Pyrrolidone-carboxylate peptidase from Aliivibrio fischeri belongs to a family of enzymes that remove pyroglutamate from the N-termini of peptides.

Target sequence: MKKILITGFEPFGNDKINPALEAVKLIAGRKLNGGEIVICQVPVVRYKSIETVKQAIEEQQPYAVITVGQASGRAAITPERIAINVDDFRIPDNEGIQVIDEPVVAGGPDAYFTTLPIKAMVSEIQAQGIPATVSNTAGTFVCNHLFYGIQHYLKDTNVRHGFVHIPLLPEQSVDGSQPTMKLEQIAEGLAIAAQAIIDNDSDIQQGAGTIC

Starting minibinder, 71 residues: SNLSIDEKLALYHAQGGKSEELPKQPFQMIAARLEEQLKDPNDPEAEDIRKVAKYLRKLVAKMEARERARQ

The target site combined strands bearing Ile82, Ile84 and Phe113 with loops that supplied Val86, Asn136, Thr137 and the charged Arg74, Arg81, Asp88 and Asp110. Three binder helices lay against it. All structures and effects described here came from computer predictions of the interface, with nothing measured. Each mutant was built on, and compared with, the best binder so far, called the baseline.

The first mutation, Q37H, replaced a helix 2 glutamine that had no lasting contact with the target. Predicted binding was far weaker. The model could not place the mutant reliably, so its contacts offered no explanation.

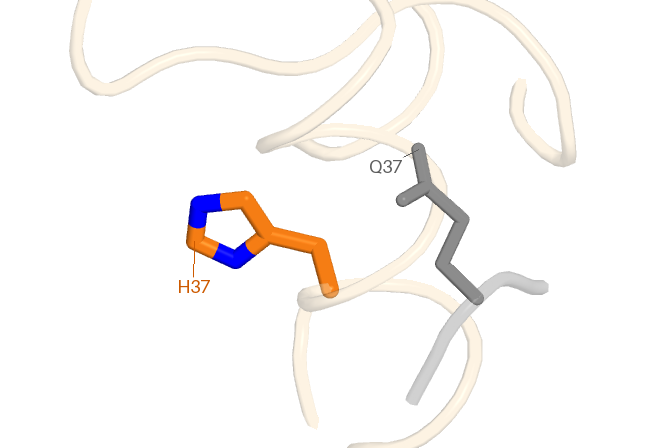
Q37H, with the old binder overlaid on the new pose, the old side chain gray and the new orange; target residues, otherwise blue, are too distant to appear. These views use one predicted model apiece and draw its polar contacts as dashes; the text goes by what most predictions agree on, which may be fewer bonds.

Y55H altered a helix 3 tyrosine that lay against target Ile84, Val86 and Asp110 and hydrogen-bonded to both the side chain and backbone of Asp110. The mutant was predicted to bind about as well and was set aside. Histidine kept the packing and the backbone bond, suggesting that the bond to the side chain was dispensable.

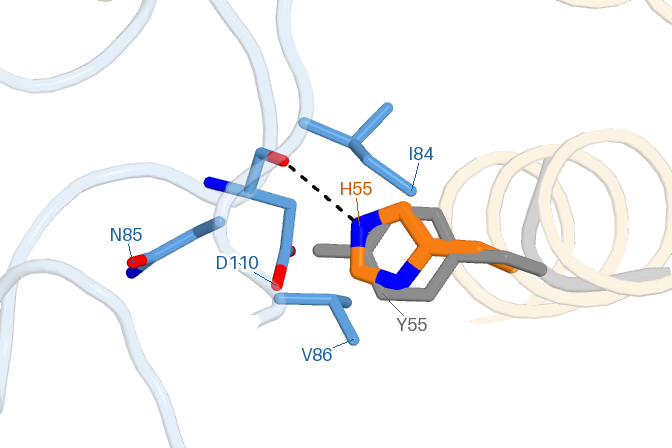
Y55H beside target Ile84, Asn85, Val86 and Asp110.

L34Y enlarged a helix 2 leucine resting on target Asn136 and Thr137. By the model, this mutant was much less likely to bind. The tyrosine hydrogen-bonded to both backbones, but the binder shifted and its Phe27 left target Ile82. The ring was probably too bulky for the original fit, a cost that new hydrogen bonds need not repay.

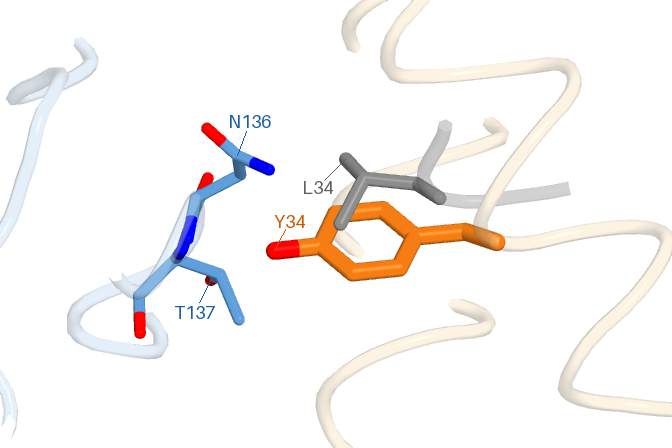
L34Y with target Asn136 and Thr137.

P23E put an acid in helix 2, where the proline had no regular target partner. Predicted binding weakened. Glu23 found no partner either, and new contacts along helix 1 did not explain the loss.

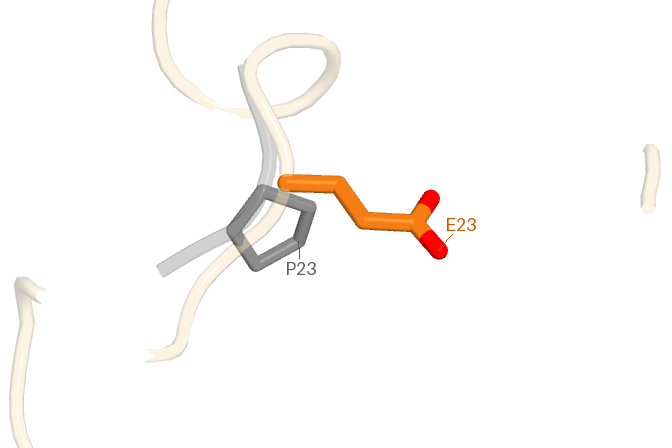
P23E, with no target residue near enough to show.

D6Y/R33G removed two charges near target Arg81: binder Asp6 formed a salt bridge with it, while binder Arg33 carried a like charge. Predicted binding hardly changed, and the baseline stayed. In a shifted pose, Tyr6 hydrogen-bonded to Arg81 and touched target Phe113, while Gly33 made no stable contact. Relief of repulsion may have offset the lost bridge.

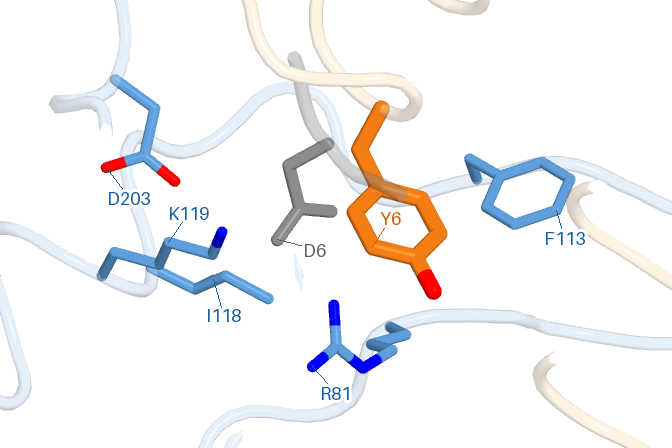
D6Y among target Arg81, Phe113, Ile118, Lys119 and Asp203.

Y55V shortened the side chain spanning target Ile84, Val86 and Asp110. Predicted binding was probably weaker. Valine held both hydrophobic partners but lost Asp110, which suggested that a ring's reach was useful here.

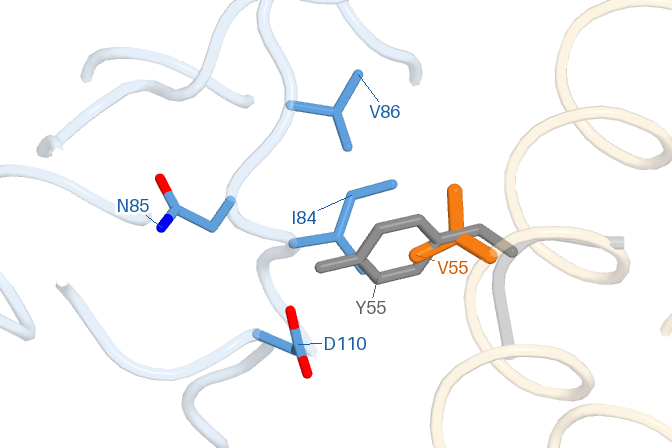
Y55V near target Ile84, Asn85, Val86 and Asp110.

E20Y/D48K changed binder Glu20, which grazed target Pro109, and Asp48, which paired with target Arg90 and sat against Gly139. The mutant was predicted to bind worse. The pose moved, Tyr20 had no settled partner, and Lys48 lay on target Thr137 and Gly139, close to Arg74. Repulsion from that arginine was a plausible cause, although neither mutation was tested alone.

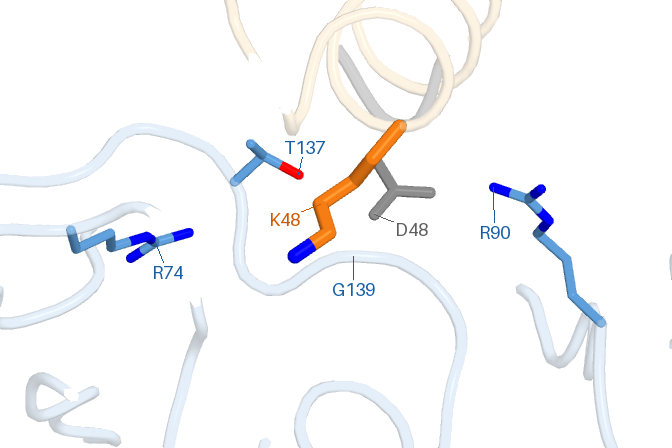
D48K with target Arg74, Arg90, Thr137 and Gly139.

I5E/Y55K placed charges at binder Ile5, which touched target Arg81, and at Tyr55, over target Ile84, Val86 and Asp110. Binding became far less likely, by the model. Glu5 lost contact, and Lys55 left Ile84 and Asp110 for salt bridges with target Asp88 and Asp101 as the binder moved. The new charge pairs apparently could not replace the lost packing, though either mutation could have been responsible.

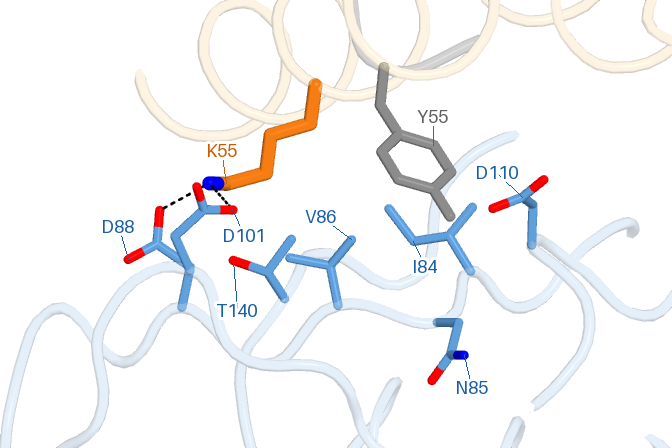
Y55K amid target Ile84, Val86, Asp88, Asp101, Asp110 and Thr140.

I49K/L59A changed two helix 3 residues: Ile49 brushed target Thr137, and Leu59 leaned on target Asp110. This mutant was predicted to bind better and became the baseline. Lys49 and Ala59 kept much the same contacts, leaving the cause unclear. Less hydrophobic bulk beside the charged Asp110 may have helped.

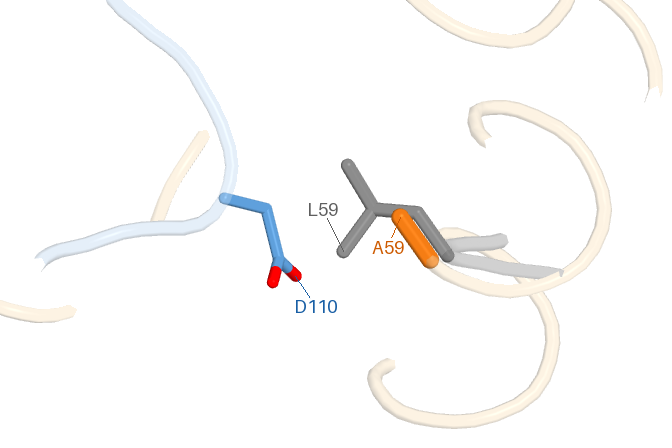
L59A next to target Asp110.

K49I/K62R restored isoleucine at the edge of target Thr137 and exchanged the lysine that formed a salt bridge with target Asp110. Predicted binding stayed level, so neither mutation was kept. Arg62 preserved the bridge and Ile49 remained peripheral. This hinted that L59A had mattered more in the preceding gain, unless Arg62 masked a loss.

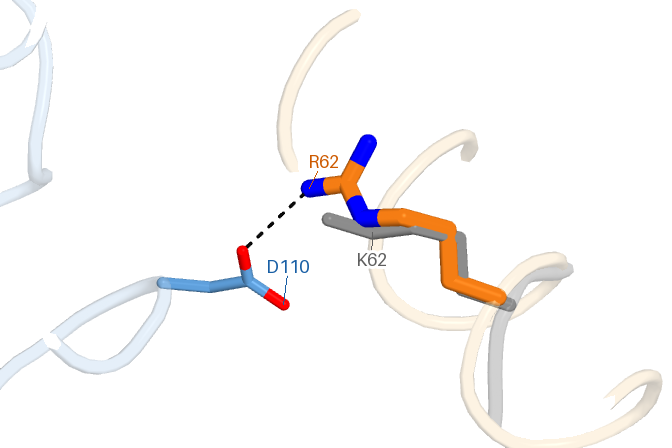
K62R facing target Asp110.

R33L/E45N neutralized binder Arg33, near target Arg81, and the loop residue Glu45, which paired with target Arg74. The mutant was about equally likely to bind, by the model, and was not adopted. Leu33 skimmed target Asn136, while Asn45 hydrogen-bonded to Arg74, so a neutral polar partner seemed adequate there. Binder Asp48 also lost its bridge to target Arg90.

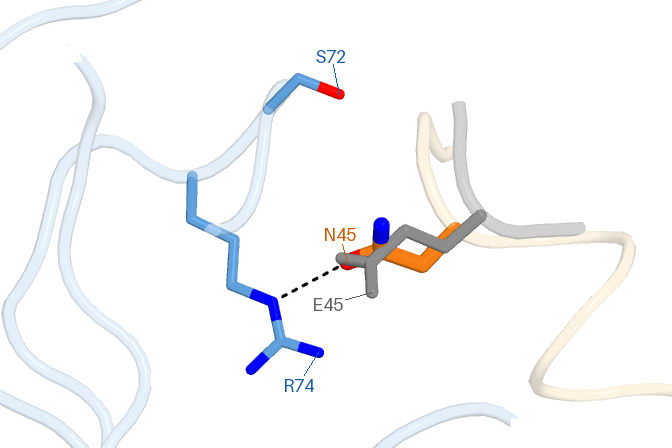
E45N with target Ser72 and Arg74.

P23E/A61K revisited binder Pro23, which in this baseline touched target Phe113, and replaced Ala61, which had no consistent target contact. Predicted binding was stronger, and both mutations were carried forward. Glu23 lay against Phe113, Lys61 stayed off the target, and binder Tyr12 and Phe27 picked up target Phe113 and Ile82, respectively. Since P23E alone had hurt the starting design, its effect might depend on the surrounding sequence, or A61K might have supplied the gain.

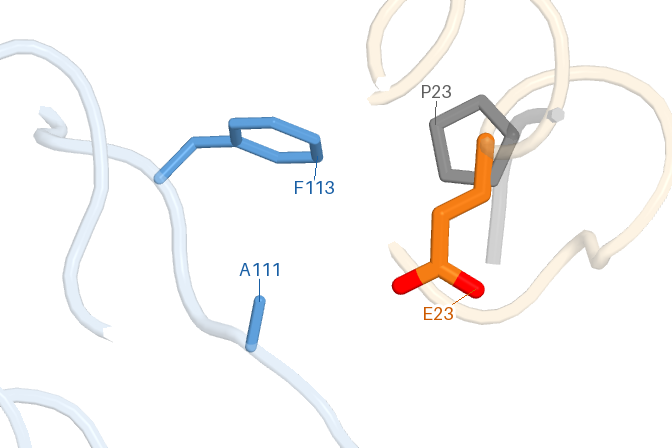
P23E beside target Ala111 and Phe113.

L9I/I30Y altered two binder residues that both touched target Arg81 and Phe113, with Ile30 also reaching target Ile82 and Asn136. The pair was predicted to bind much worse. Ile9 kept its partners, whereas Tyr30 left Phe113 and hydrogen-bonded to target Ser135 and Asn136. This central position probably suited a compact hydrophobe, although L9I could have contributed.

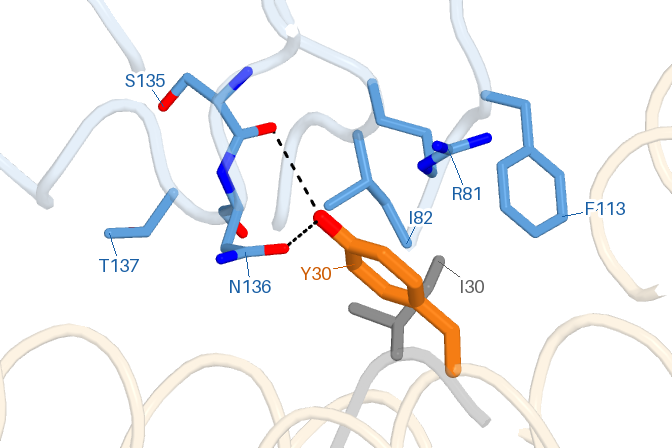
I30Y surrounded by target Arg81, Ile82, Phe113, Ser135, Asn136 and Thr137.

D48S removed the binder carboxylate that met target Arg90 beside Gly139. Predicted binding fell sharply. Serine traded both contacts for a hydrogen bond to target Thr137. Because the Arg90 bridge had vanished in R33L/E45N without a net cost, aspartate's fit against Gly139, or its charge in this generally basic region, may have mattered more than that single pairing.

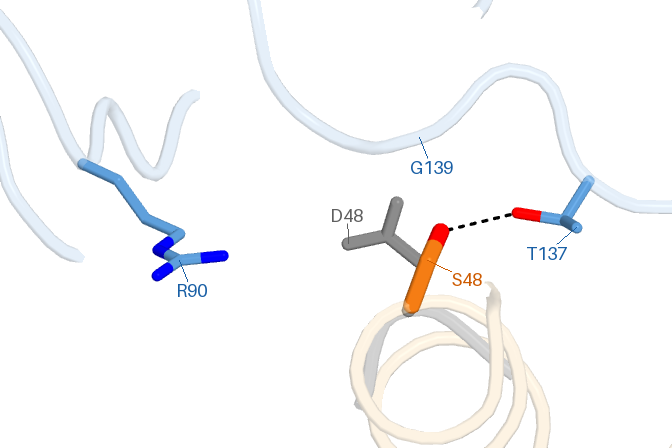
D48S near target Arg90, Thr137 and Gly139.

D6Y/D48Q replaced two binder aspartates, Asp6 at target Arg81 and Lys119, and Asp48 at target Arg90 and Gly139. The model made this mutant far less likely to bind. No dependable pose emerged. The earlier tolerance of D6Y alongside R33G, and the sensitivity of position 48, pointed tentatively to D48Q.

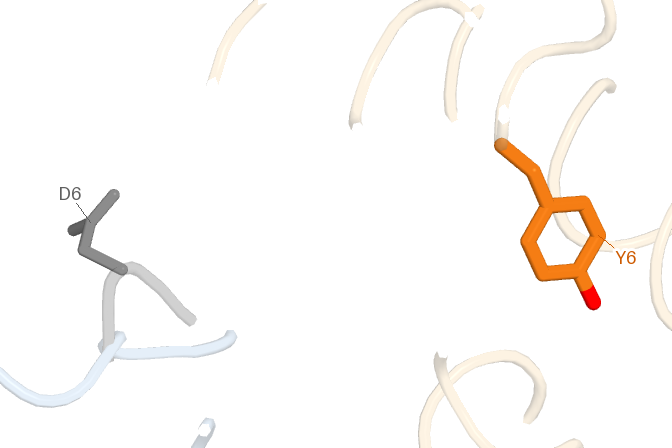
D6Y, with the old binder overlaid on the new pose and no target residue within drawing range.

F27L trimmed a helix 2 ring that contacted target Ile82, Ala111 and Phe113. Predicted binding was similar, and the baseline kept phenylalanine. Leucine touched only Phe113, so hydrophobic cover there may have sufficed, or new contacts from binder Glu7 to the target's C-terminal tail may have compensated.

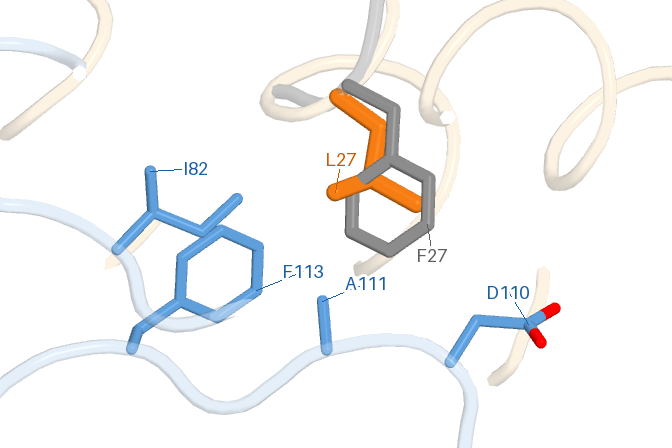
F27L with target Ile82, Asp110, Ala111 and Phe113.

D6W/I30D put a large ring in place of the aspartate at target Arg81 and Lys119, and an acid in place of the isoleucine among target Arg81, Ile82, Phe113 and Asn136. The mutant was predicted to bind far worse. Its position on the target was too uncertain to assign contacts. Burying a charge against hydrophobic residues was a likely penalty, but could not be separated from the effect of D6W.

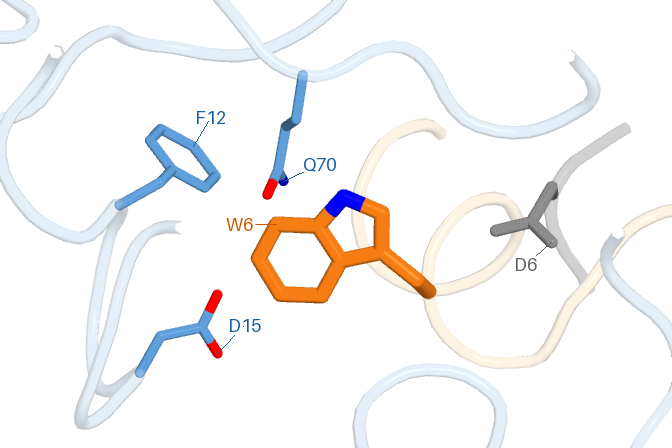
D6W, with the old binder overlaid on the new pose, near target Phe12, Asp15 and Gln70.

P26L replaced a helix 2 proline lying against target Phe113. Predicted binding strengthened, and the mutation joined the baseline. Leu26 had the same partner, so the gain might have come from fuller coverage of the aromatic ring or from a more regular helix.

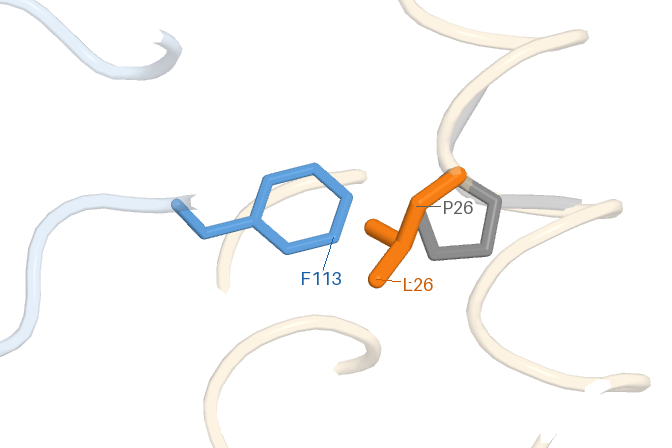
P26L against target Phe113.

I5M/H13N changed two helix 1 residues: Ile5 rested on target Arg81, while His13 touched target Thr115 and hydrogen-bonded to the Thr114 backbone. Predicted binding was essentially unchanged, and the baseline stood. Met5 and Asn13 reproduced those contacts, suggesting that similar chemistry was enough at both positions.

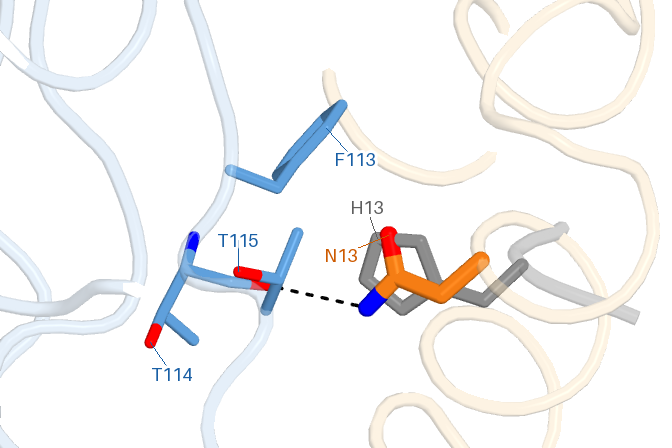
H13N alongside target Phe113, Thr114 and Thr115.

The best design overall carried P23E/P26L/I49K/L59A/A61K. It was predicted to bind far better than the starting binder, with a confidently modelled interface.

Final sequence: SNLSIDEKLALYHAQGGKSEELEKQLFQMIAARLEEQLKDPNDPEAEDKRKVAKYLRKAVKKMEARERARQ

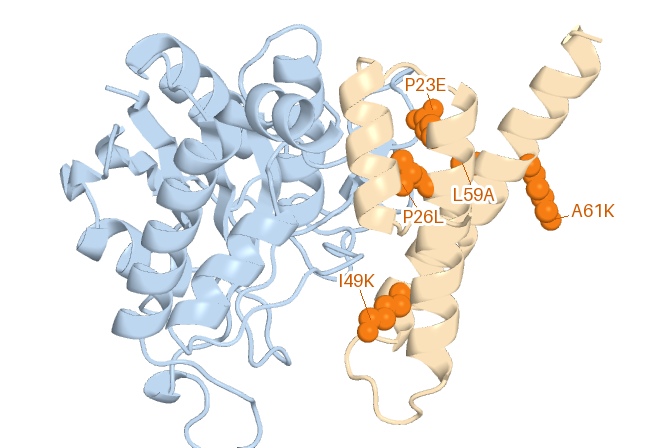
The final complex, with the target pale blue, the binder pale orange and the side chains changed from the start as orange spheres.

The predictions favored a binder that surrounded target Phe113 and Ile82 with hydrophobic side chains, including Leu9, Tyr12, Leu26, Ile30 and phenylalanine or leucine at 27, with Leu34 against target Asn136. On helix 3, they favored tyrosine or histidine at 55, reaching from target Ile84 and Val86 to the Asp110 backbone, and possibly a small residue at 59. Aspartate was preferred at binder position 48, where every mutant that replaced it fared worse. Other polar positions appeared more flexible: lysine or arginine at 62 for target Asp110, glutamate or asparagine at 45 for target Arg74, and histidine or asparagine at 13 for target Thr114. The predictions disfavored tyrosine at binder position 34, histidine at 37 and, on the evidence of double mutants, lysine at 55 and tyrosine or aspartate at 30. Extra hydrogen bonds or salt bridges did not rescue mutants that disturbed the central packing.